# Editing a minibinder against a plasmid pRiA4b Orf3-like protein

The target is a plasmid pRiA4b Orf3-like domain-containing protein from Verrucomicrobiota.

Target sequence: MQEYHFKIQYDDFSAELTVGGDQSLYALAQLIIKAVGFDFDHAFQFCDNLKNPYRSEECYTLFADMGEGDENPGVKKTRVSEVFRPRRKMIFHFDYGDDWFFLVTCTTVKESAAKRPFKKIVSTQGTPPTQYQYPGEDAPPPF

Starting binder: MISRAKARRRLFRVGRRARRLRRSGALPRRRREKLIEEMFFLFLPIADSPRDRRIYEALLREA

Predicted starting complex, target first:
Amino acid sequence: MQEYHFKIQYDDFSAELTVGGDQSLYALAQLIIKAVGFDFDHAFQFCDNLKNPYRSEECYTLFADMGEGDENPGVKKTRVSEVFRPRRKMIFHFDYGDDWFFLVTCTTVKESAAKRPFKKIVSTQGTPPTQYQYPGEDAPPPF
Amino acid sequence: MISRAKARRRLFRVGRRARRLRRSGALPRRRREKLIEEMFFLFLPIADSPRDRRIYEALLREA
């Protein structure tokens, strides 16, 4: 089984992850959000355009897994090994309202003796961003 | 899994942002399409509520 090494970056925050190549992009998304310390409570995608994710040609979307006519590939059945290779970079686009863009770099791939699926947060560095800064921004509808 | 209360709050927040951006002319089609996807995702856990459905539909009309 191959072991994929990732660096996740946002401003001065970074995280190092290791993920088995048979893990889904959905599992990778869960691990990224756990490392950043956000609630996993929004739609998301992985995108190839590092400068403007909205103009990406290669996307893997959660919406595609919801059966609502998205022609992009989904994230639940797409494996990390099908998308990433050493030095490949993508944007993890989380929350289409707040537009959180995390840079995802596959740094290296190693052979592993592991016989079961695995994913691990190896380390974090820097100050993670705050998902929701103001108490009132969660206010219920006036009606 | 997001709670119903959180889903409702997030839906309202995103819908208001989408409306604000559209009214200001700062909502190109590709961004609008993604905001609609987000709103649908947040709506699903509360889709069984007639009140929440009315709110969702009102927010969609303005997005």

All structures and binding outcomes here are computational predictions, and none has been measured.

## Trial 1: E37Q

E37Q raises predicted affinity, making this variant the incumbent, the design that subsequent edits build on. In binder helix 2, E37 rests against target F63 and Y96 but lies near the target's negatively charged D70. Glutamine keeps the aromatic contacts without the charge, so relief of repulsion is the likely benefit.

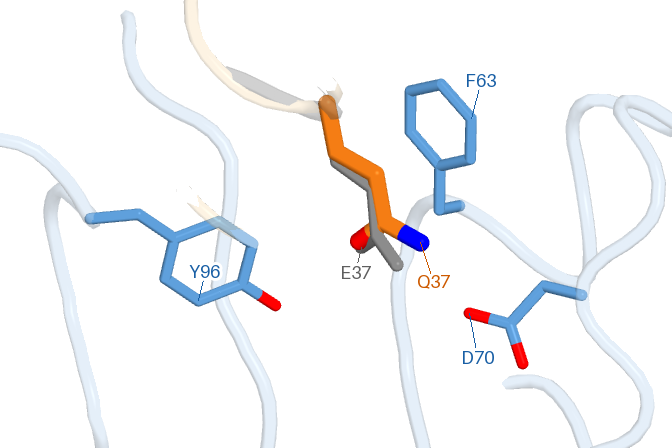
E37Q, with the old side chain in gray, the new one in orange, and target F63, D70 and Y96 in blue. Here and below, any dashes link polar atoms that lie close in one sampled model; the discussion ignores those that don't recur across predictions.

## Trial 2: K6F/R30V

With K6F/R30V, predicted affinity is lower, and the incumbent stays. In helix 1, phenylalanine gives up K6's salt bridge to target D39 and finds no lasting partner. In helix 2, valine escapes R30's proximity to the positive target R55 and touches target Y54, but loses the hydrogen bond to that tyrosine's backbone. Either polar loss could be responsible.

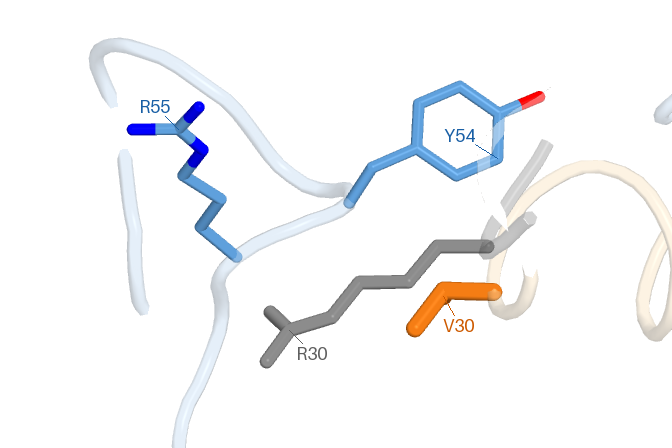
R30V beside target Y54 and R55.

## Trial 3: R20W/L35E/L42V

Predicted affinity is much lower for R20W/L35E/L42V, so the edits are dropped. Beforehand, binder R20 has no stable target contact, L35 grazes target Y96 and G97, and L42 grazes target D41 and H42. The variant cannot be placed reliably. A new carboxylate near the target's acidic loop is one suspect, but this trial cannot separate the edits.

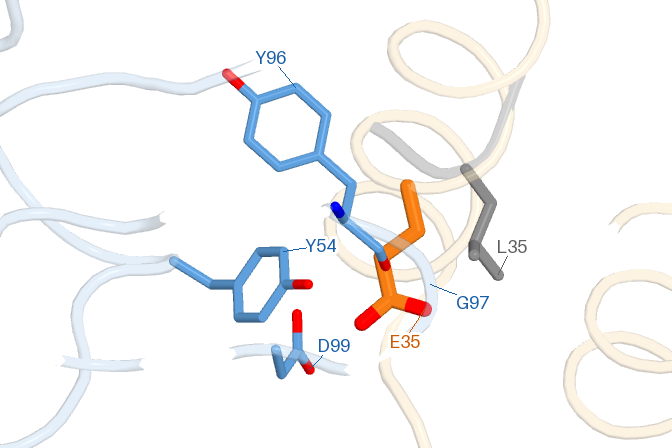
L35E overlaid on the earlier design's pose, with target Y54, Y96, G97 and D99.

## Trial 4: V14N/R31H/K34Y

V14N/R31H/K34Y sharply lowers predicted affinity and is discarded. Histidine retains R31's contact with target Y54 but loses its salt bridge to target D99. Tyrosine preserves K34's hydrogen bond to target Q45, and binder position 14 stays marginal. Elsewhere, binder R10 loses its links to target D39, D41 and the Y132 hydrogen bond while picking up D98. Disrupted charge pairing plausibly contributes.

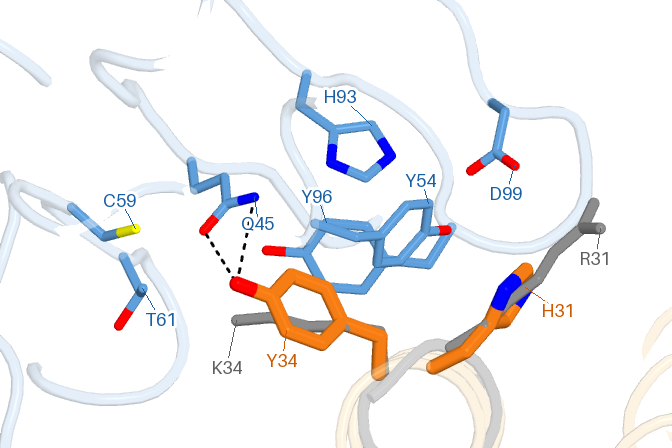
K34Y and R31H among target residues including Q45, Y54, Y96 and D99.

## Trial 5: R9Y/F12I/F40L

R9Y/F12I/F40L leaves predicted affinity about the same, and the incumbent stands. Binder position 9 shifts from target P141 to A139 and P140, while isoleucine loses F12's hold on the target's tail, P141 to F143. Leucine at 40 keeps target F63 but releases M66 and E68. These contacts seem dispensable, unless gains and losses cancel.

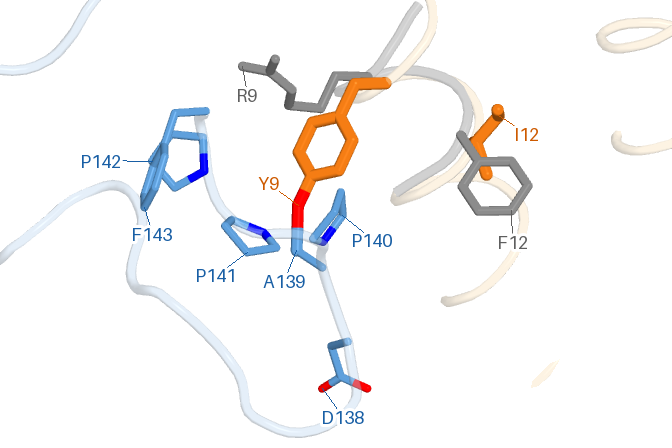
R9Y and F12I along target D138 to F143.

## Trial 6: L35I/E38D

Predicted affinity is higher with L35I/E38D, and both helix 2 edits join the incumbent. Isoleucine settles against target Y96, which leucine only brushes. The shorter aspartate keeps E38's hydrogen bonds to target H42 and the A43 backbone and adds one to the Y96 backbone, although target D95 remains close. Either edit, or both, may improve the fit around that tyrosine.

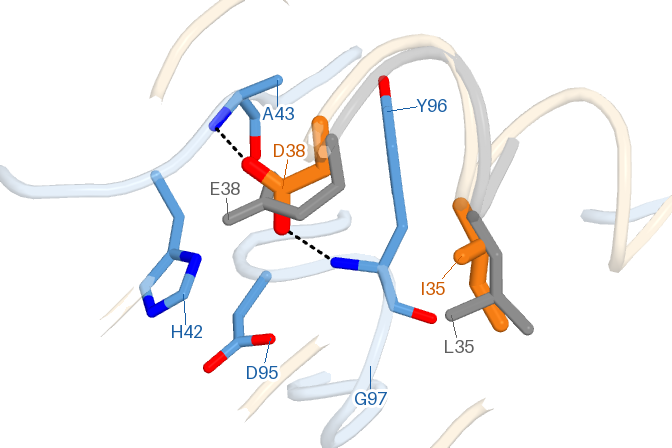
E38D and L35I with target H42, A43, D95, Y96 and G97.

## Trial 7: F41Y

F41Y makes no appreciable difference to predicted affinity and is not kept. From helix 2, either ring sits against target H42, A43, L62 and M66. The hydroxyl gains no hydrogen bond to the target, suggesting that the shared ring does the work.

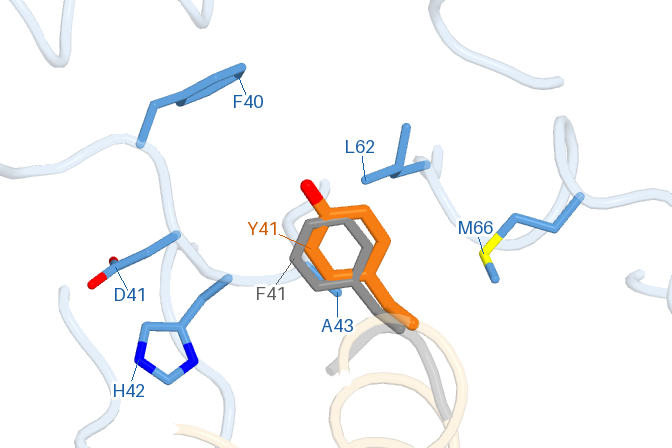
F41Y with target residues including H42, A43, L62 and M66.

## Trial 8: I35E

I35E alone gives much lower predicted affinity, so isoleucine stays. A hydrophobic contact with target Y96 gives way to a variant with no trustworthy bound arrangement. Glutamate is probably costly to strip of water here and may be repelled by target D99. This also supports the suspicion about L35E in trial 3.

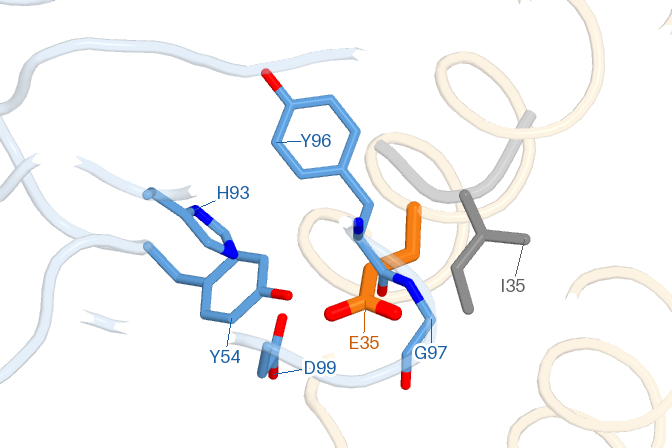
I35E overlaid on the earlier design's pose, near target Y54, H93, Y96, G97 and D99.

## Trial 9: R10Y/Q37E

R10Y/Q37E puts predicted affinity far below the incumbent's and is rejected. Binder R10, in helix 1, forms salt bridges with target D39, D41 and D138 and hydrogen bonds to Y132. Tyrosine cannot supply that charge, and Q37E reverses an earlier gain. Both may hurt, though there is no dependable complex to inspect.

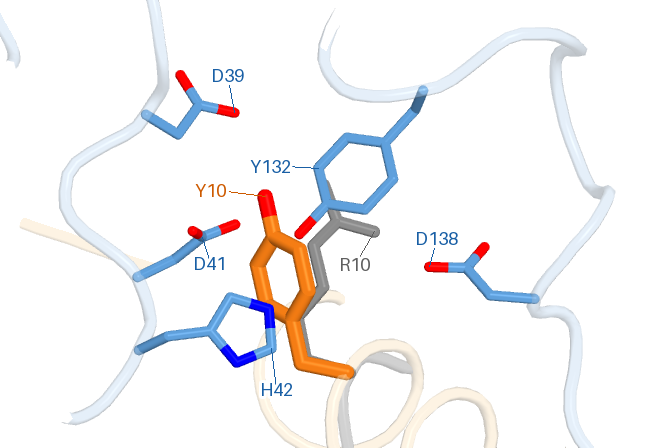
R10Y overlaid on the earlier design's pose, with target D39, D41, H42, Y132 and D138.

## Trial 10: R9W

Predicted affinity is essentially unchanged by R9W, and arginine remains. R9 touches target D138 and P140; tryptophan extends this to A139 and P141 and hydrogen bonds to the A139 backbone. Meanwhile, binder R51 loses its hydrogen bond to target F143. Broader contact at position 9 brings no evident net benefit.

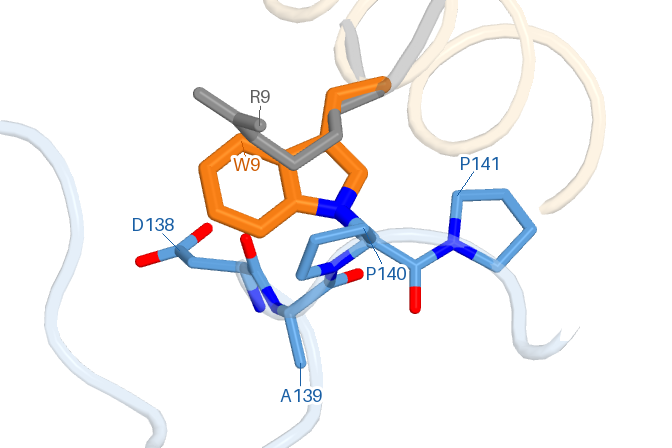
R9W beside target D138, A139, P140 and P141.

## Trial 11: R13K/R16H/Q37H

For R13K/R16H/Q37H, predicted affinity is much lower, and nothing is carried forward. In the incumbent, R13 pairs with target D98 and E137, R16 hydrogen bonds to the target's E137 backbone, and Q37 lies against target F63 and Y96. Shorter side chains at 13 and 16 might miss their partners, but the variant's placement is too uncertain to tell.

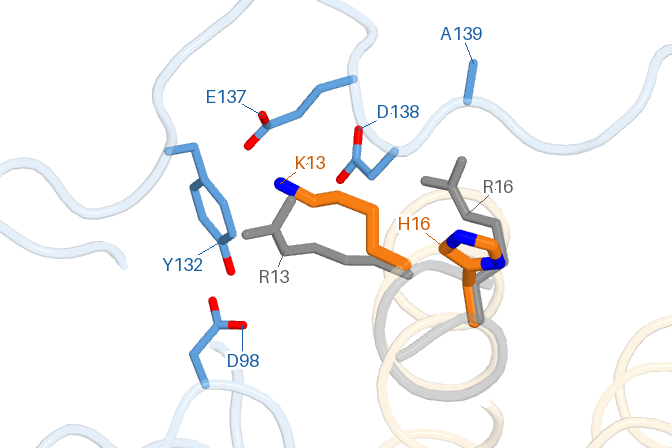
R13K and R16H overlaid on the earlier design's pose, near target D98, Y132 and E137 to A139.

## Trial 12: F41W/L42R

F41W/L42R lowers predicted affinity greatly, leaving the incumbent in place. No convincing binding mode emerges. Tryptophan may be too large for F41's site among target H42, A43, L62 and M66. Alternatively, since binder L42 hardly reaches the target, arginine there may disturb the binder's own packing.

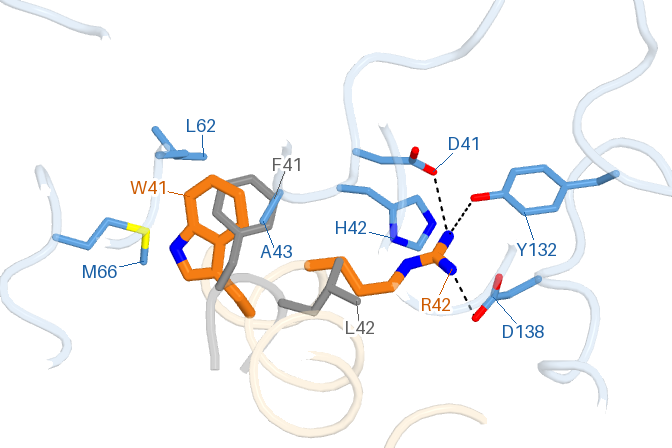
F41W and L42R with target residues including D41, H42, A43, L62 and M66.

## Trial 13: R31I/D38E/R51E

R31I/D38E/R51E has far lower predicted affinity and is set aside. Isoleucine removes R31's salt bridge to target D99, and glutamate at 38 loses the hydrogen bond to the target's Y96 backbone. In helix 3, R51E abandons target F143. Each edit removes a polar interaction, so the blame cannot be assigned to one.

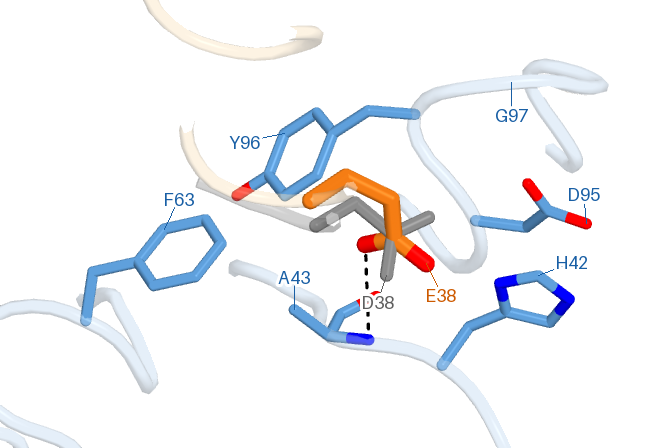
D38E among target residues including H42, A43, D95 and Y96.

## Trial 14: F12Y/R13I

With F12Y/R13I, predicted affinity falls steeply, and the incumbent holds. Tyrosine at 12 still lies along the target's tail. Isoleucine touches target Y132 and E137 but cannot reproduce R13's salt bridges to target D98 and E137, making the missing charge the likelier cause.

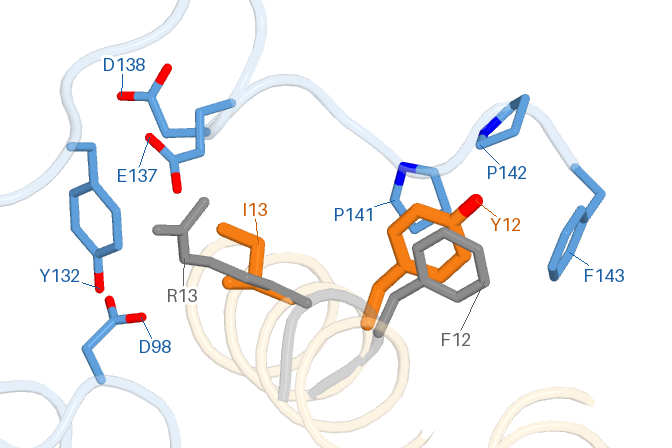
R13I and F12Y with target D98, Y132, E137, D138 and P141 to F143.

## Trial 15: R17K/R30K/K34M

R17K/R30K/K34M roughly matches the incumbent in predicted affinity and is not adopted. Lysine at 17 keeps the salt bridge to target D98 but loses the hydrogen bond to the G97 backbone. Lysine at 30 stays on target Y54 and clears R55. Methionine loses K34's hydrogen bond to target Q45 while adding contact with H93. The trades may be minor, or may offset each other.

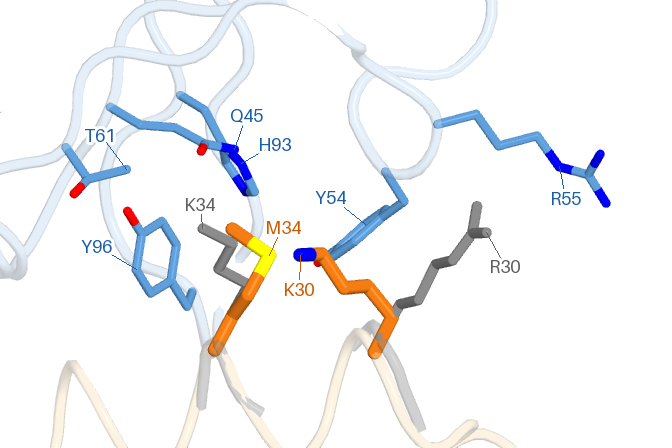
K34M and R30K near target Q45, Y54, R55, T61, H93 and Y96.

## Trial 16: R17K/R31K/F40A

R17K/R31K/F40A yields higher predicted affinity and becomes the incumbent. Lysine at 31 retains the contact with target Y54 and the salt bridge to D99, and adds hydrogen bonds to the Y96 and G97 backbones. Lysine at 17 preserves arginine's contacts, while alanine at 40 largely withdraws from target F63. Binder D38 also lets go of target Y96. The new hydrogen bonds from binder K31 could explain the gain, but that edit is not tested alone.

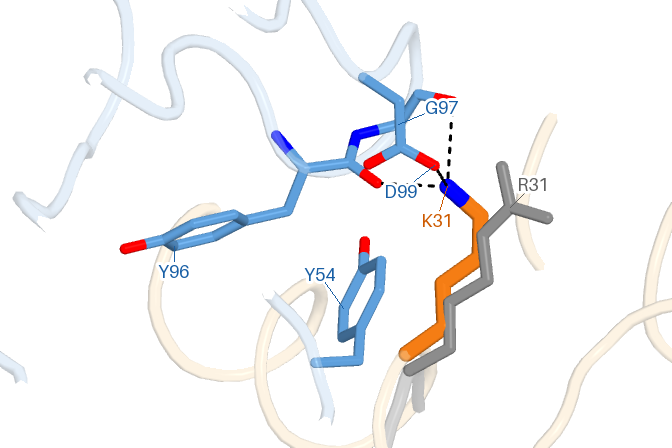
R31K with target Y54, Y96, G97 and D99.

## Trial 17: F12M/D38M/L42K

Predicted affinity is much lower after F12M/D38M/L42K, so the incumbent is retained. The variant has no reliable docked structure. Methionine cannot replace D38's hydrogen bonds to target H42 and A43, which is one plausible cause. Removing F12's ring from target P141 or putting a charge at binder position 42 may also matter.

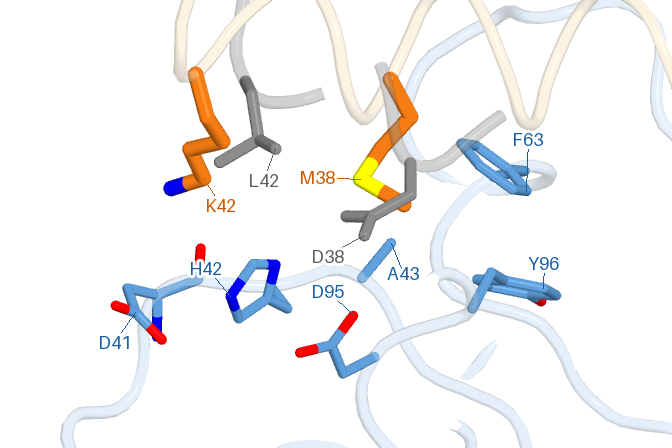
D38M and L42K with target D41, H42, A43, F63, D95 and Y96.

## The resulting design: R17K/R31K/L35I/E37Q/E38D/F40A

The best design comes from trial 16 and inherits the edits of trials 1 and 6. Its predicted affinity is far higher than the starting binder's, and its interface is modelled with confidence.

Final sequence: MISRAKARRRLFRVGRKARRLRRSGALPRRKREKIIQDMAFLFLPIADSPRDRRIYEALLREA

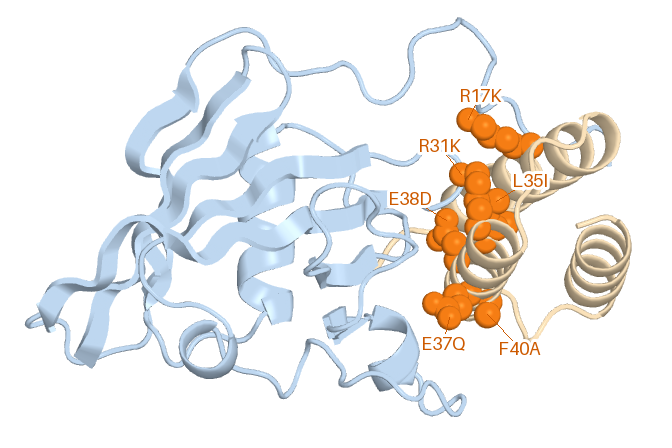
The whole final complex, with the target in pale blue, the binder in pale orange, and side chains that differ from the start as orange spheres.

## What this target wants from a binder

The predictions favor positive side chains facing the target's acidic loops. On helix 1, binder R10 engages target D39, D41 and D138, binder R13 engages target D98 and E137, and binder K17 also reaches D98. Every variant replacing R10 or R13 fares much worse, though always alongside other edits.

On helix 2, they favor lysine at 31 for target D99 and the nearby backbone, hydrophobic isoleucine at 35 against target Y96, and neutral glutamine at 37 beside target F63. Position 38 suits a short hydrogen bond acceptor, aspartate, facing target H42 and A43. Position 41 takes phenylalanine or tyrosine against target L62 and M66.

The clearest thing to avoid is glutamate at binder position 35 or 37, since single edits isolate both. Replacing binder L42 or removing the positive charge at 31 also looks risky, on the weaker evidence of combined edits. Bulk at 40 appears unnecessary, and a large aromatic at 9 offers no predicted advantage.